# Reading a nanobody interface through its substitutions

The starting design is a nanobody modelled against a macroglobulin domain-containing protein from the TACK group. All structures and outcomes here come from computation, not measurement.

Target: MGSYQRGTTVTLEAYFIDERTGNPVTPELTSLSVKVYKDGKVIWDGTSEIYQLDVGKFAADFTIPEDAEKGIYVYEWSATVNNKPVKESAIFRVRTRKGG

Starting nanobody: DVQLVESGGGLVQPGGSLRLSCAASGRSFITYAMGWFRQAPGKEREFVVAINPAGKTYDAVSLEGRFTISRDNAKNTVYLQINSLRPEDTAVYYCASTRRVNEDRLTSPSGYDYWGQGTLVTVSS

Predicted complex (target, then binder):
Amino acid sequence: MGSYQRGTTVTLEAYFIDERTGNPVTPELTSLSVKVYKDGKVIWDGTSEIYQLDVGKFAADFTIPEDAEKGIYVYEWSATVNNKPVKESAIFRVRTRKGG
Amino acid sequence: DVQLVESGGGLVQPGGSLRLSCAASGRSFITYAMGWFRQAPGKEREFVVAINPAGKTYDAVSLEGRFTISRDNAKNTVYLQINSLRPEDTAVYYCASTRRVNEDRLTSPSGYDYWGQGTLVTVSS
Repeated sequence: MGSYQRGTTVTLEAYFIDERTGNPVTPELTSLSVKVYKDGKVIWDGTSEIYQLDVGKFAADFTIPEDAEKGIYVYEWSATVNNKPVKESAIFRVRTRKGG
Repeated sequence: DVQLVESGGGLVQPGGSLRLSCAASGRSFITYAMGWFRQAPGKEREFVVAINPAGKTYDAVSLEGRFTISRDNAKNTVYLQINSLRPEDTAVYYCASTRRVNEDRLTSPSGYDYWGQGTLVTVSS
């Protein structure tokens, strides 16, 4: 779990694997999305910001707003792989800089 | 880092066809989306066609399907086939690449990170 200050950038990553072979797999690219949540509410939809790092490996860069609430944030990747929807979530923490 | 070099431009007559090529340097070509853009004198650069890393294509509706993109991953090369050429197709044509995958980025010049120098297509009137 990463810990970040307001105004900094979090790189959100996803890695898609074909369960049958264990090899990287490209999801249906038009189905690929990523969102950031705070307290169950979407605060950022990064779908248009997704870029590919390697076969099956993707990222999006979320810049934390200067006025963001401190605490735990959830990000969720969604896609269709082999005609099946998949979702995976992870968290990061936003902290306040000392003196600011 | 990607270097892109377009070729195949020239003078053509209306109704003719032309194929442009774009040679890309680098080992990660298969993970990039590729696009063709054009810029006529006095106009802004405009989207023509794009192809994502999985082979799905996007084209500008106003061009009525006369422009077709294809890619050869083994040769690190992208092609633009232009059919039924018209004088208004006269422009400098640019190849571009990006790691973006979303259609909104692929159909906009701001979505692309690397650009070629361009190749001039002139359609006589």

Numbering is sequential along each chain, not by an antibody scheme. In the binder's CDR3, R99 pairs backbones with target strand residue Q52, and V101 rests on target I50. Beside them, R100 and R105 form salt bridges with E49 in a short target helix, where N102 meets target S48. CDR1's T31 lies against target Q52 and D54, while CDR2's P53 and K56 touch target L29 and T30, respectively.

Each round alters the reference, meaning the best design so far.

## CDR3 and its neighbouring loops

Problem: How would you describe the impact of I30R/V101A on binding?

Solution: Strongly negative, the prediction says. In the reference, I30 grazes target V55 and V101 sits against target I50; the variant has no reliable placement. Alanine may leave too little hydrophobic surface, though the new arginine could also be responsible.

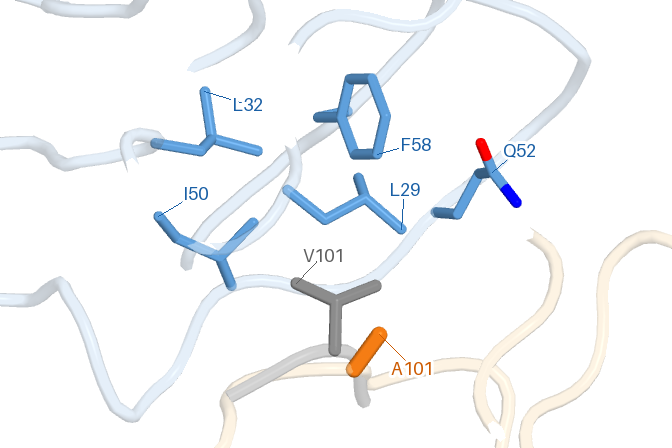
V101A, overlaid on the earlier pose, shows the old side chain in gray, the new in orange, and target residues including I50 and F58 in blue. These views use one predicted model apiece and draw its polar contacts as dashes; the description keeps to bonds found in a majority of the models.

Problem: What does R100K/R105L do to the interaction?

Solution: It is predicted to loosen it greatly, leaving no dependable pose. Both arginines bridge to target E49 and hydrogen-bond to the helix backbone. Lysine keeps the charge with fewer hydrogen-bond donors and leucine offers neither, so this polar network plausibly suffers.

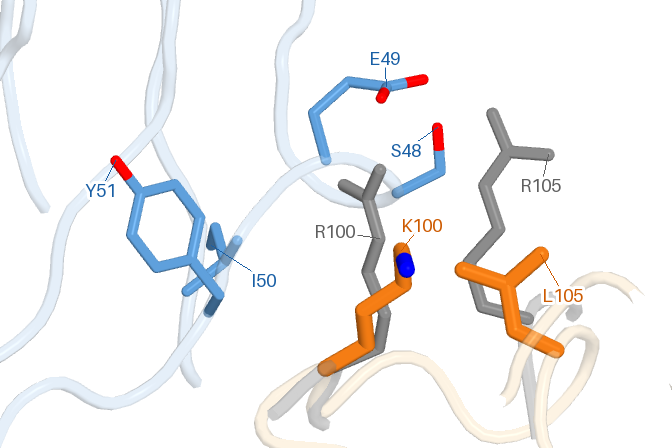
R100K/R105L beside target S48 and E49.

Problem: Does R99Y/R105Y leave binding intact?

Solution: No, modelled binding is severely impaired and the docking becomes uncertain. Tyrosine cannot reproduce R105's salt bridge to target E49. It could in principle keep R99's backbone bond to target Q52, but the ring may fit poorly there.

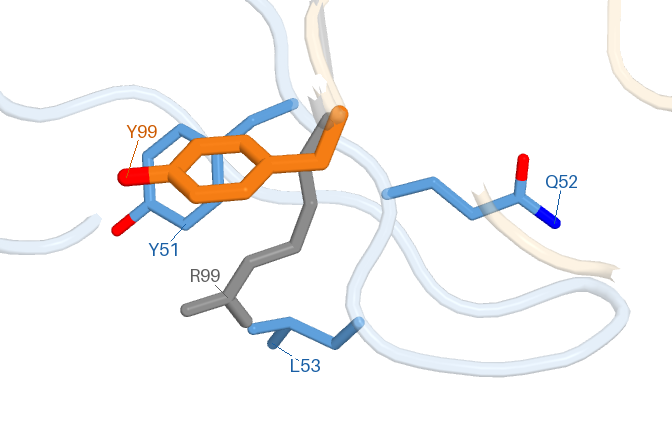
R99Y beside target Y51, Q52 and L53.

Problem: Is there any binding benefit from Y32H/P53W?

Solution: None; it is a large predicted liability. Y32 has no lasting target contact, while P53 leans on target L29. Tryptophan might crowd that spot, but without a trustworthy structure the cause stays open.

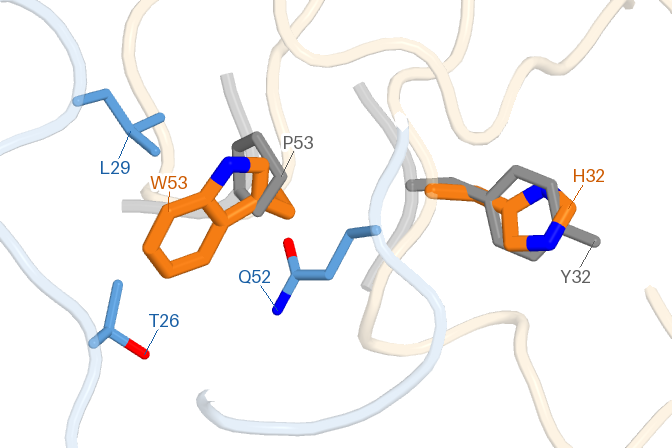
Y32H/P53W with target T26, L29 and Q52.

Problem: If K56E/V101L is the only difference from the reference, does binding remain the same?

Solution: No, it is expected to fall sharply, and no clear pose emerges. The pair reverses a charge beside target T30 and lengthens the side chain on target I50. Either could upset the fit.

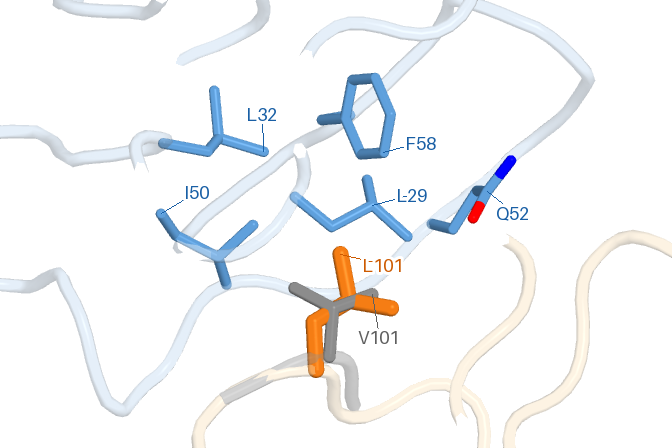
V101L among target L29, L32, I50 and F58.

Problem: How does P53I/R100N alter the way the binder recognises the target?

Solution: Predicted recognition worsens. I53 keeps target L29 and adds target Q52 and F58, while V101 gains a backbone bond to target I50 and contact with F58. However, N100 gives up the salt bridge to target E49, bonding instead to the backbone of target S48. T31 also loses its bond to target Q52, and K56 leaves target T30. The losses seem to outweigh the extra packing.

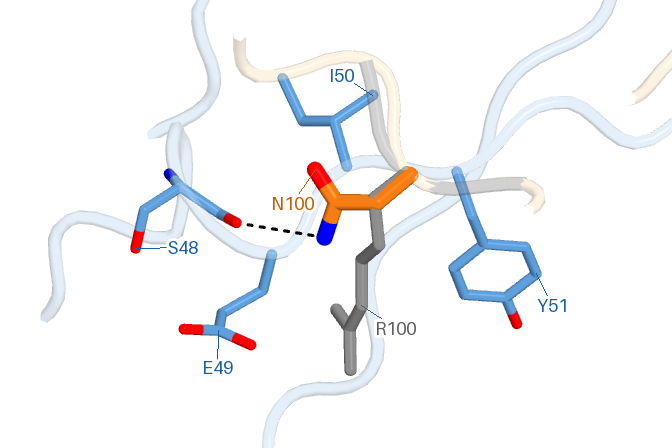
R100N beside target S48 and E49.

## Along the target's strand and short helix

Problem: What impact does T31I/D104K have on binding?

Solution: A positive one in the prediction, so this becomes the reference. I31 preserves threonine's contacts, including the backbone hydrogen bond, and also reaches target V55. K104 settles against target S48, whereas aspartate had no stable contact. Added hydrophobic surface and a positive charge near target E49 may both help.

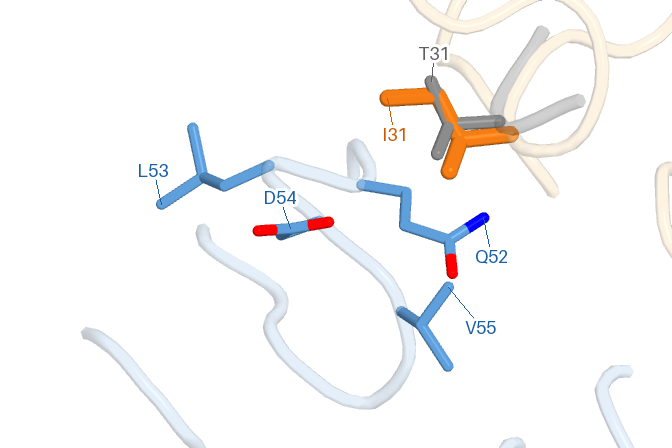
T31I against target Q52, D54 and V55.

Problem: Can you say what I31S/N102G does to the interaction?

Solution: The computed interaction loosens drastically, with no convincing arrangement. Serine offers little to cover target Q52, D54 and V55. Glycine removes the side chain lying on target T47 and S48, and may make CDR3 floppier.

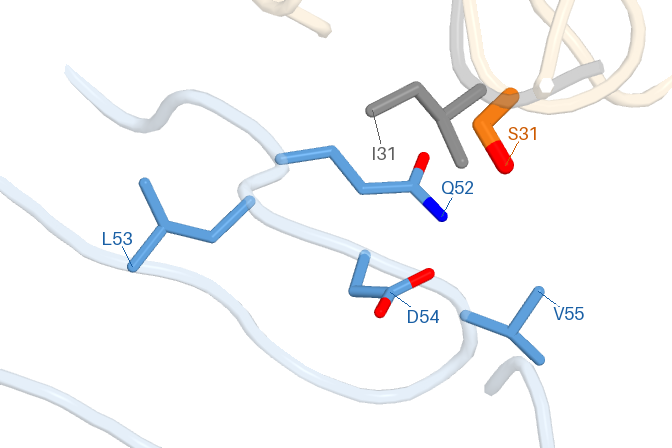
I31S beside target Q52, D54 and V55.

Problem: Does binding survive A33S/R99T?

Solution: Yes, and it is predicted to improve, making this the new reference. Position 33 has no persistent target contact before or after. T99 keeps the backbone pairing with target Q52 but drops the contact arginine makes with target Y51, and I31 loses its bond to Q52. These contacts do not explain the gain.

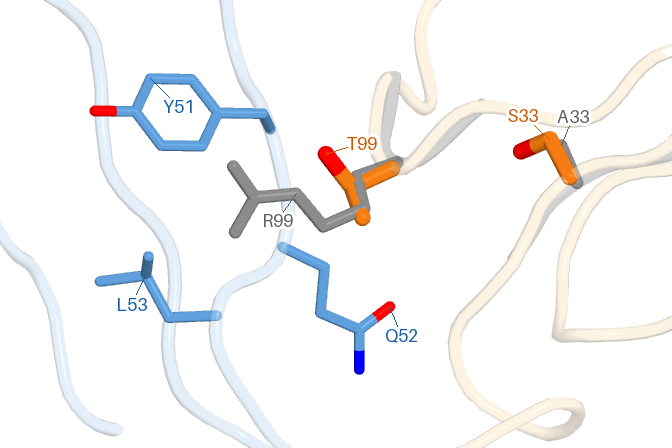
A33S/R99T with target Y51, Q52 and L53.

Problem: Does I31V/V101D bring any binding benefit?

Solution: None; the modelled cost is heavy, and the nanobody cannot be placed reliably. Valine trims the side chain on target Q52 and D54. Aspartate would put a charge against hydrophobic target I50, a plausible penalty that is not tested alone.

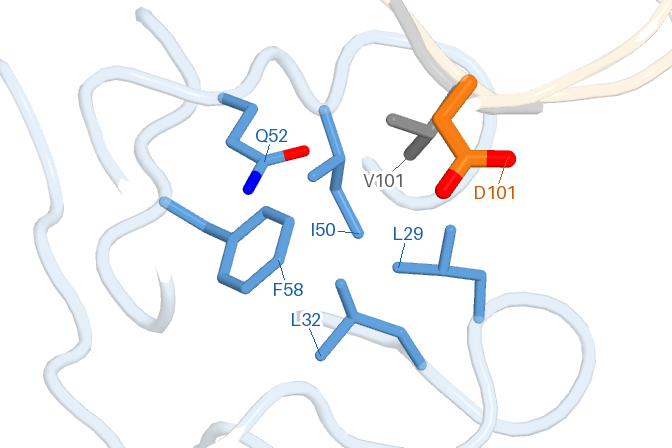
V101D, overlaid on the earlier pose, near target I50 and F58.

Problem: With only Y58D/N102H changed, does binding stay the same?

Solution: Yes, roughly, by prediction, so the reference stands. Position 58 loses a faint touch on target T30, and H102 lies on target T47 and S48 as asparagine does. I30 closes on target V55 and I31 regains its bond to target Q52, without clear benefit.

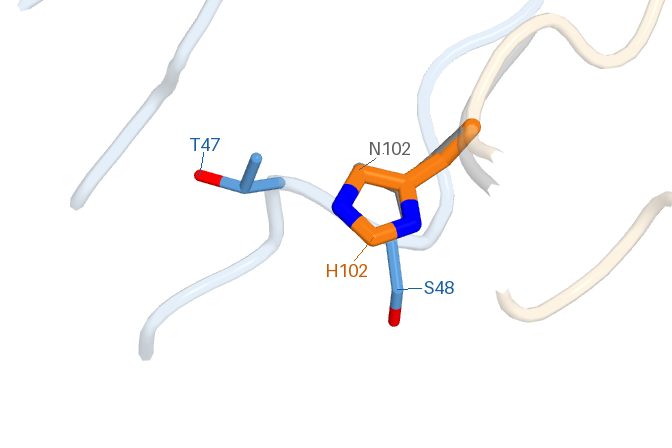
N102H against target T47 and S48.

Problem: How does I30M/V101L affect recognition?

Solution: Computed recognition becomes far worse, leaving the pose unresolved. I30 only brushes target V55, whereas V101 both nestles against target I50 and pairs with its backbone. This second setback involving L101, with a different partner, suggests a site sensitive to shape.

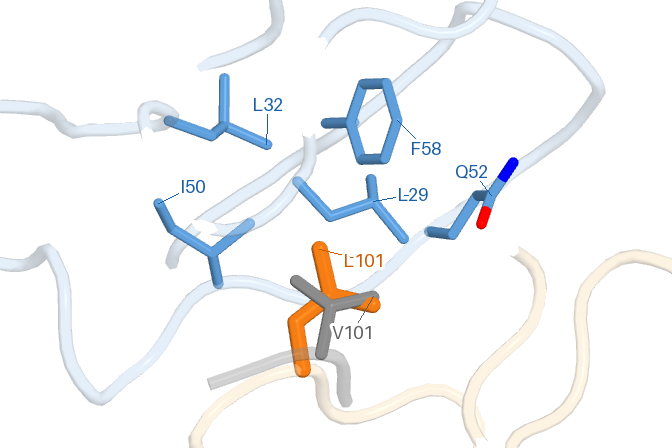
V101L near target I50, Q52 and F58.

Problem: How would you rate the effect of I31L/K104S?

Solution: Negligible, the prediction suggests, and the reference is kept. L31 retains target Q52 and D54, adding target V55 and a backbone hydrogen bond to Q52. S104 scarcely reaches target S48, where lysine rests. A gain and a loss may cancel, or both may be minor.

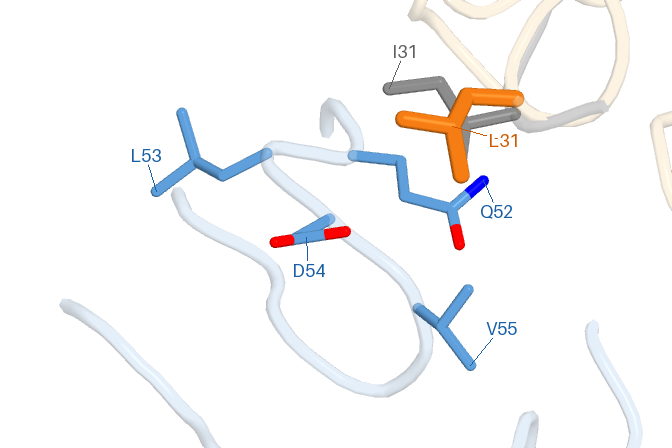
I31L against target Q52, D54 and V55.

## CDR2 and the flanks of the site

Problem: What happens to the interaction with N52L/A54N?

Solution: It is predicted to loosen. Position 52 contacts target L29 either way, and N54 meets L29 more fully than alanine does. The contacts offer no clear reason for the decline.

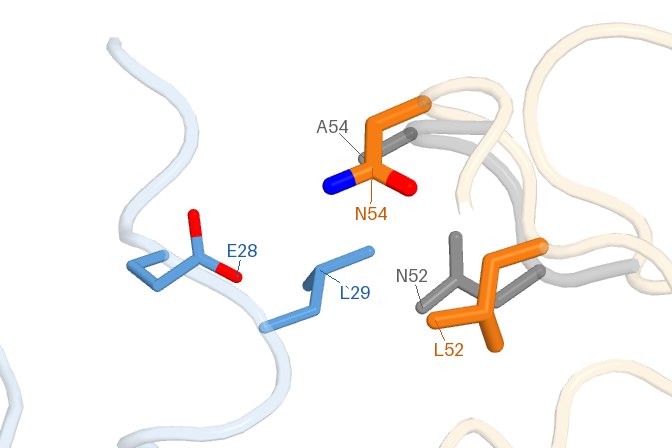
N52L/A54N beside target E28 and L29.

Problem: Does K56N/R105T leave binding intact?

Solution: Yes, modelled binding is essentially untouched, and the reference stays. N56 skims target L29 as well as T30. T105 trades the salt bridge with target E49 for a hydrogen bond to the backbone of target S48, while I30 gains target V55 and I31 bonds to target Q52. R105's charge therefore appears dispensable here.

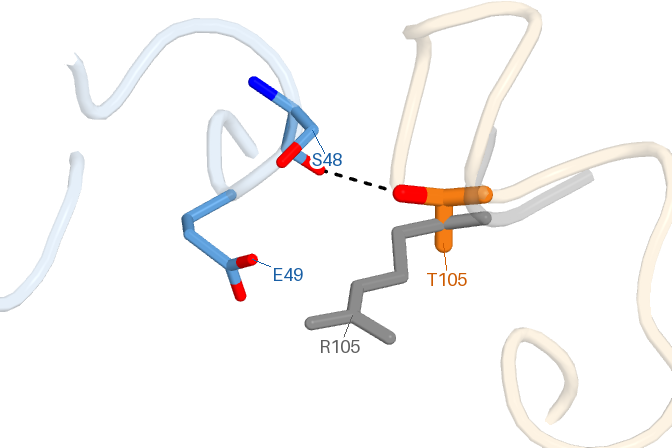
R105T beside target S48 and E49.

Problem: If I31R/N102Q is all that differs, is binding unchanged?

Solution: No, expected binding drops steeply, with no credible pose. Both replacements are longer, and may overfill the spots where I31 meets target Q52 and D54 and where N102 meets target T47 and S48. Placing arginine near acidic D54 guarantees nothing.

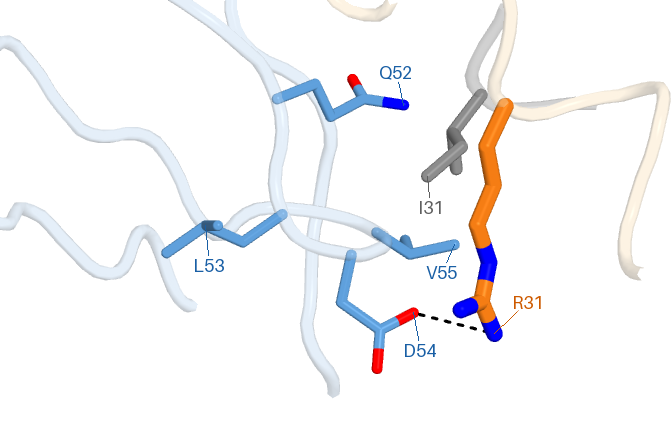
I31R beside target Q52, D54 and V55.

## The interface as a whole

The best design carries T31I/A33S/R99T/D104K. Its predicted binding is far better than the start's, and its interface is modelled with confidence.

Final nanobody: DVQLVESGGGLVQPGGSLRLSCAASGRSFIIYSMGWFRQAPGKEREFVVAINPAGKTYDAVSLEGRFTISRDNAKNTVYLQINSLRPEDTAVYYCASTTRVNEKRLTSPSGYDYWGQGTLVTVSS

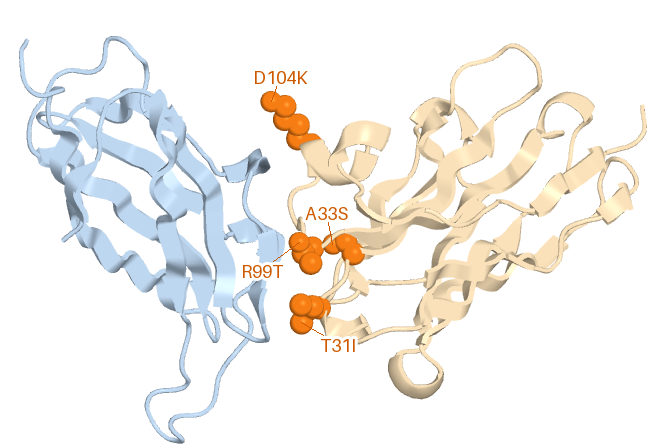
The final complex, with the target pale blue, the binder pale orange and the substituted side chains as orange spheres.

The predictions favor a CDR3 that pairs its backbone with target Q52 and I50, using compact, β-branched threonine at 99 and valine at 101. At the target helix they favor arginine at 100 for E49, asparagine or histidine at 102 for T47 and S48, lysine or possibly serine at 104, and a polar partner such as arginine or threonine at 105. Binder position 31 suits isoleucine or leucine over target Q52 and D54, while N52 and P53 cover target L29.

The poorer designs resize or charge V101, replace R100 or P53, or carry N52L/A54N. Also treat warily serine, valine or arginine at 31, glycine or glutamine at 102, tyrosine at 99 or 105, leucine at 105, and long side chains at 30. Because every substitution comes with a partner, each preference remains an inference.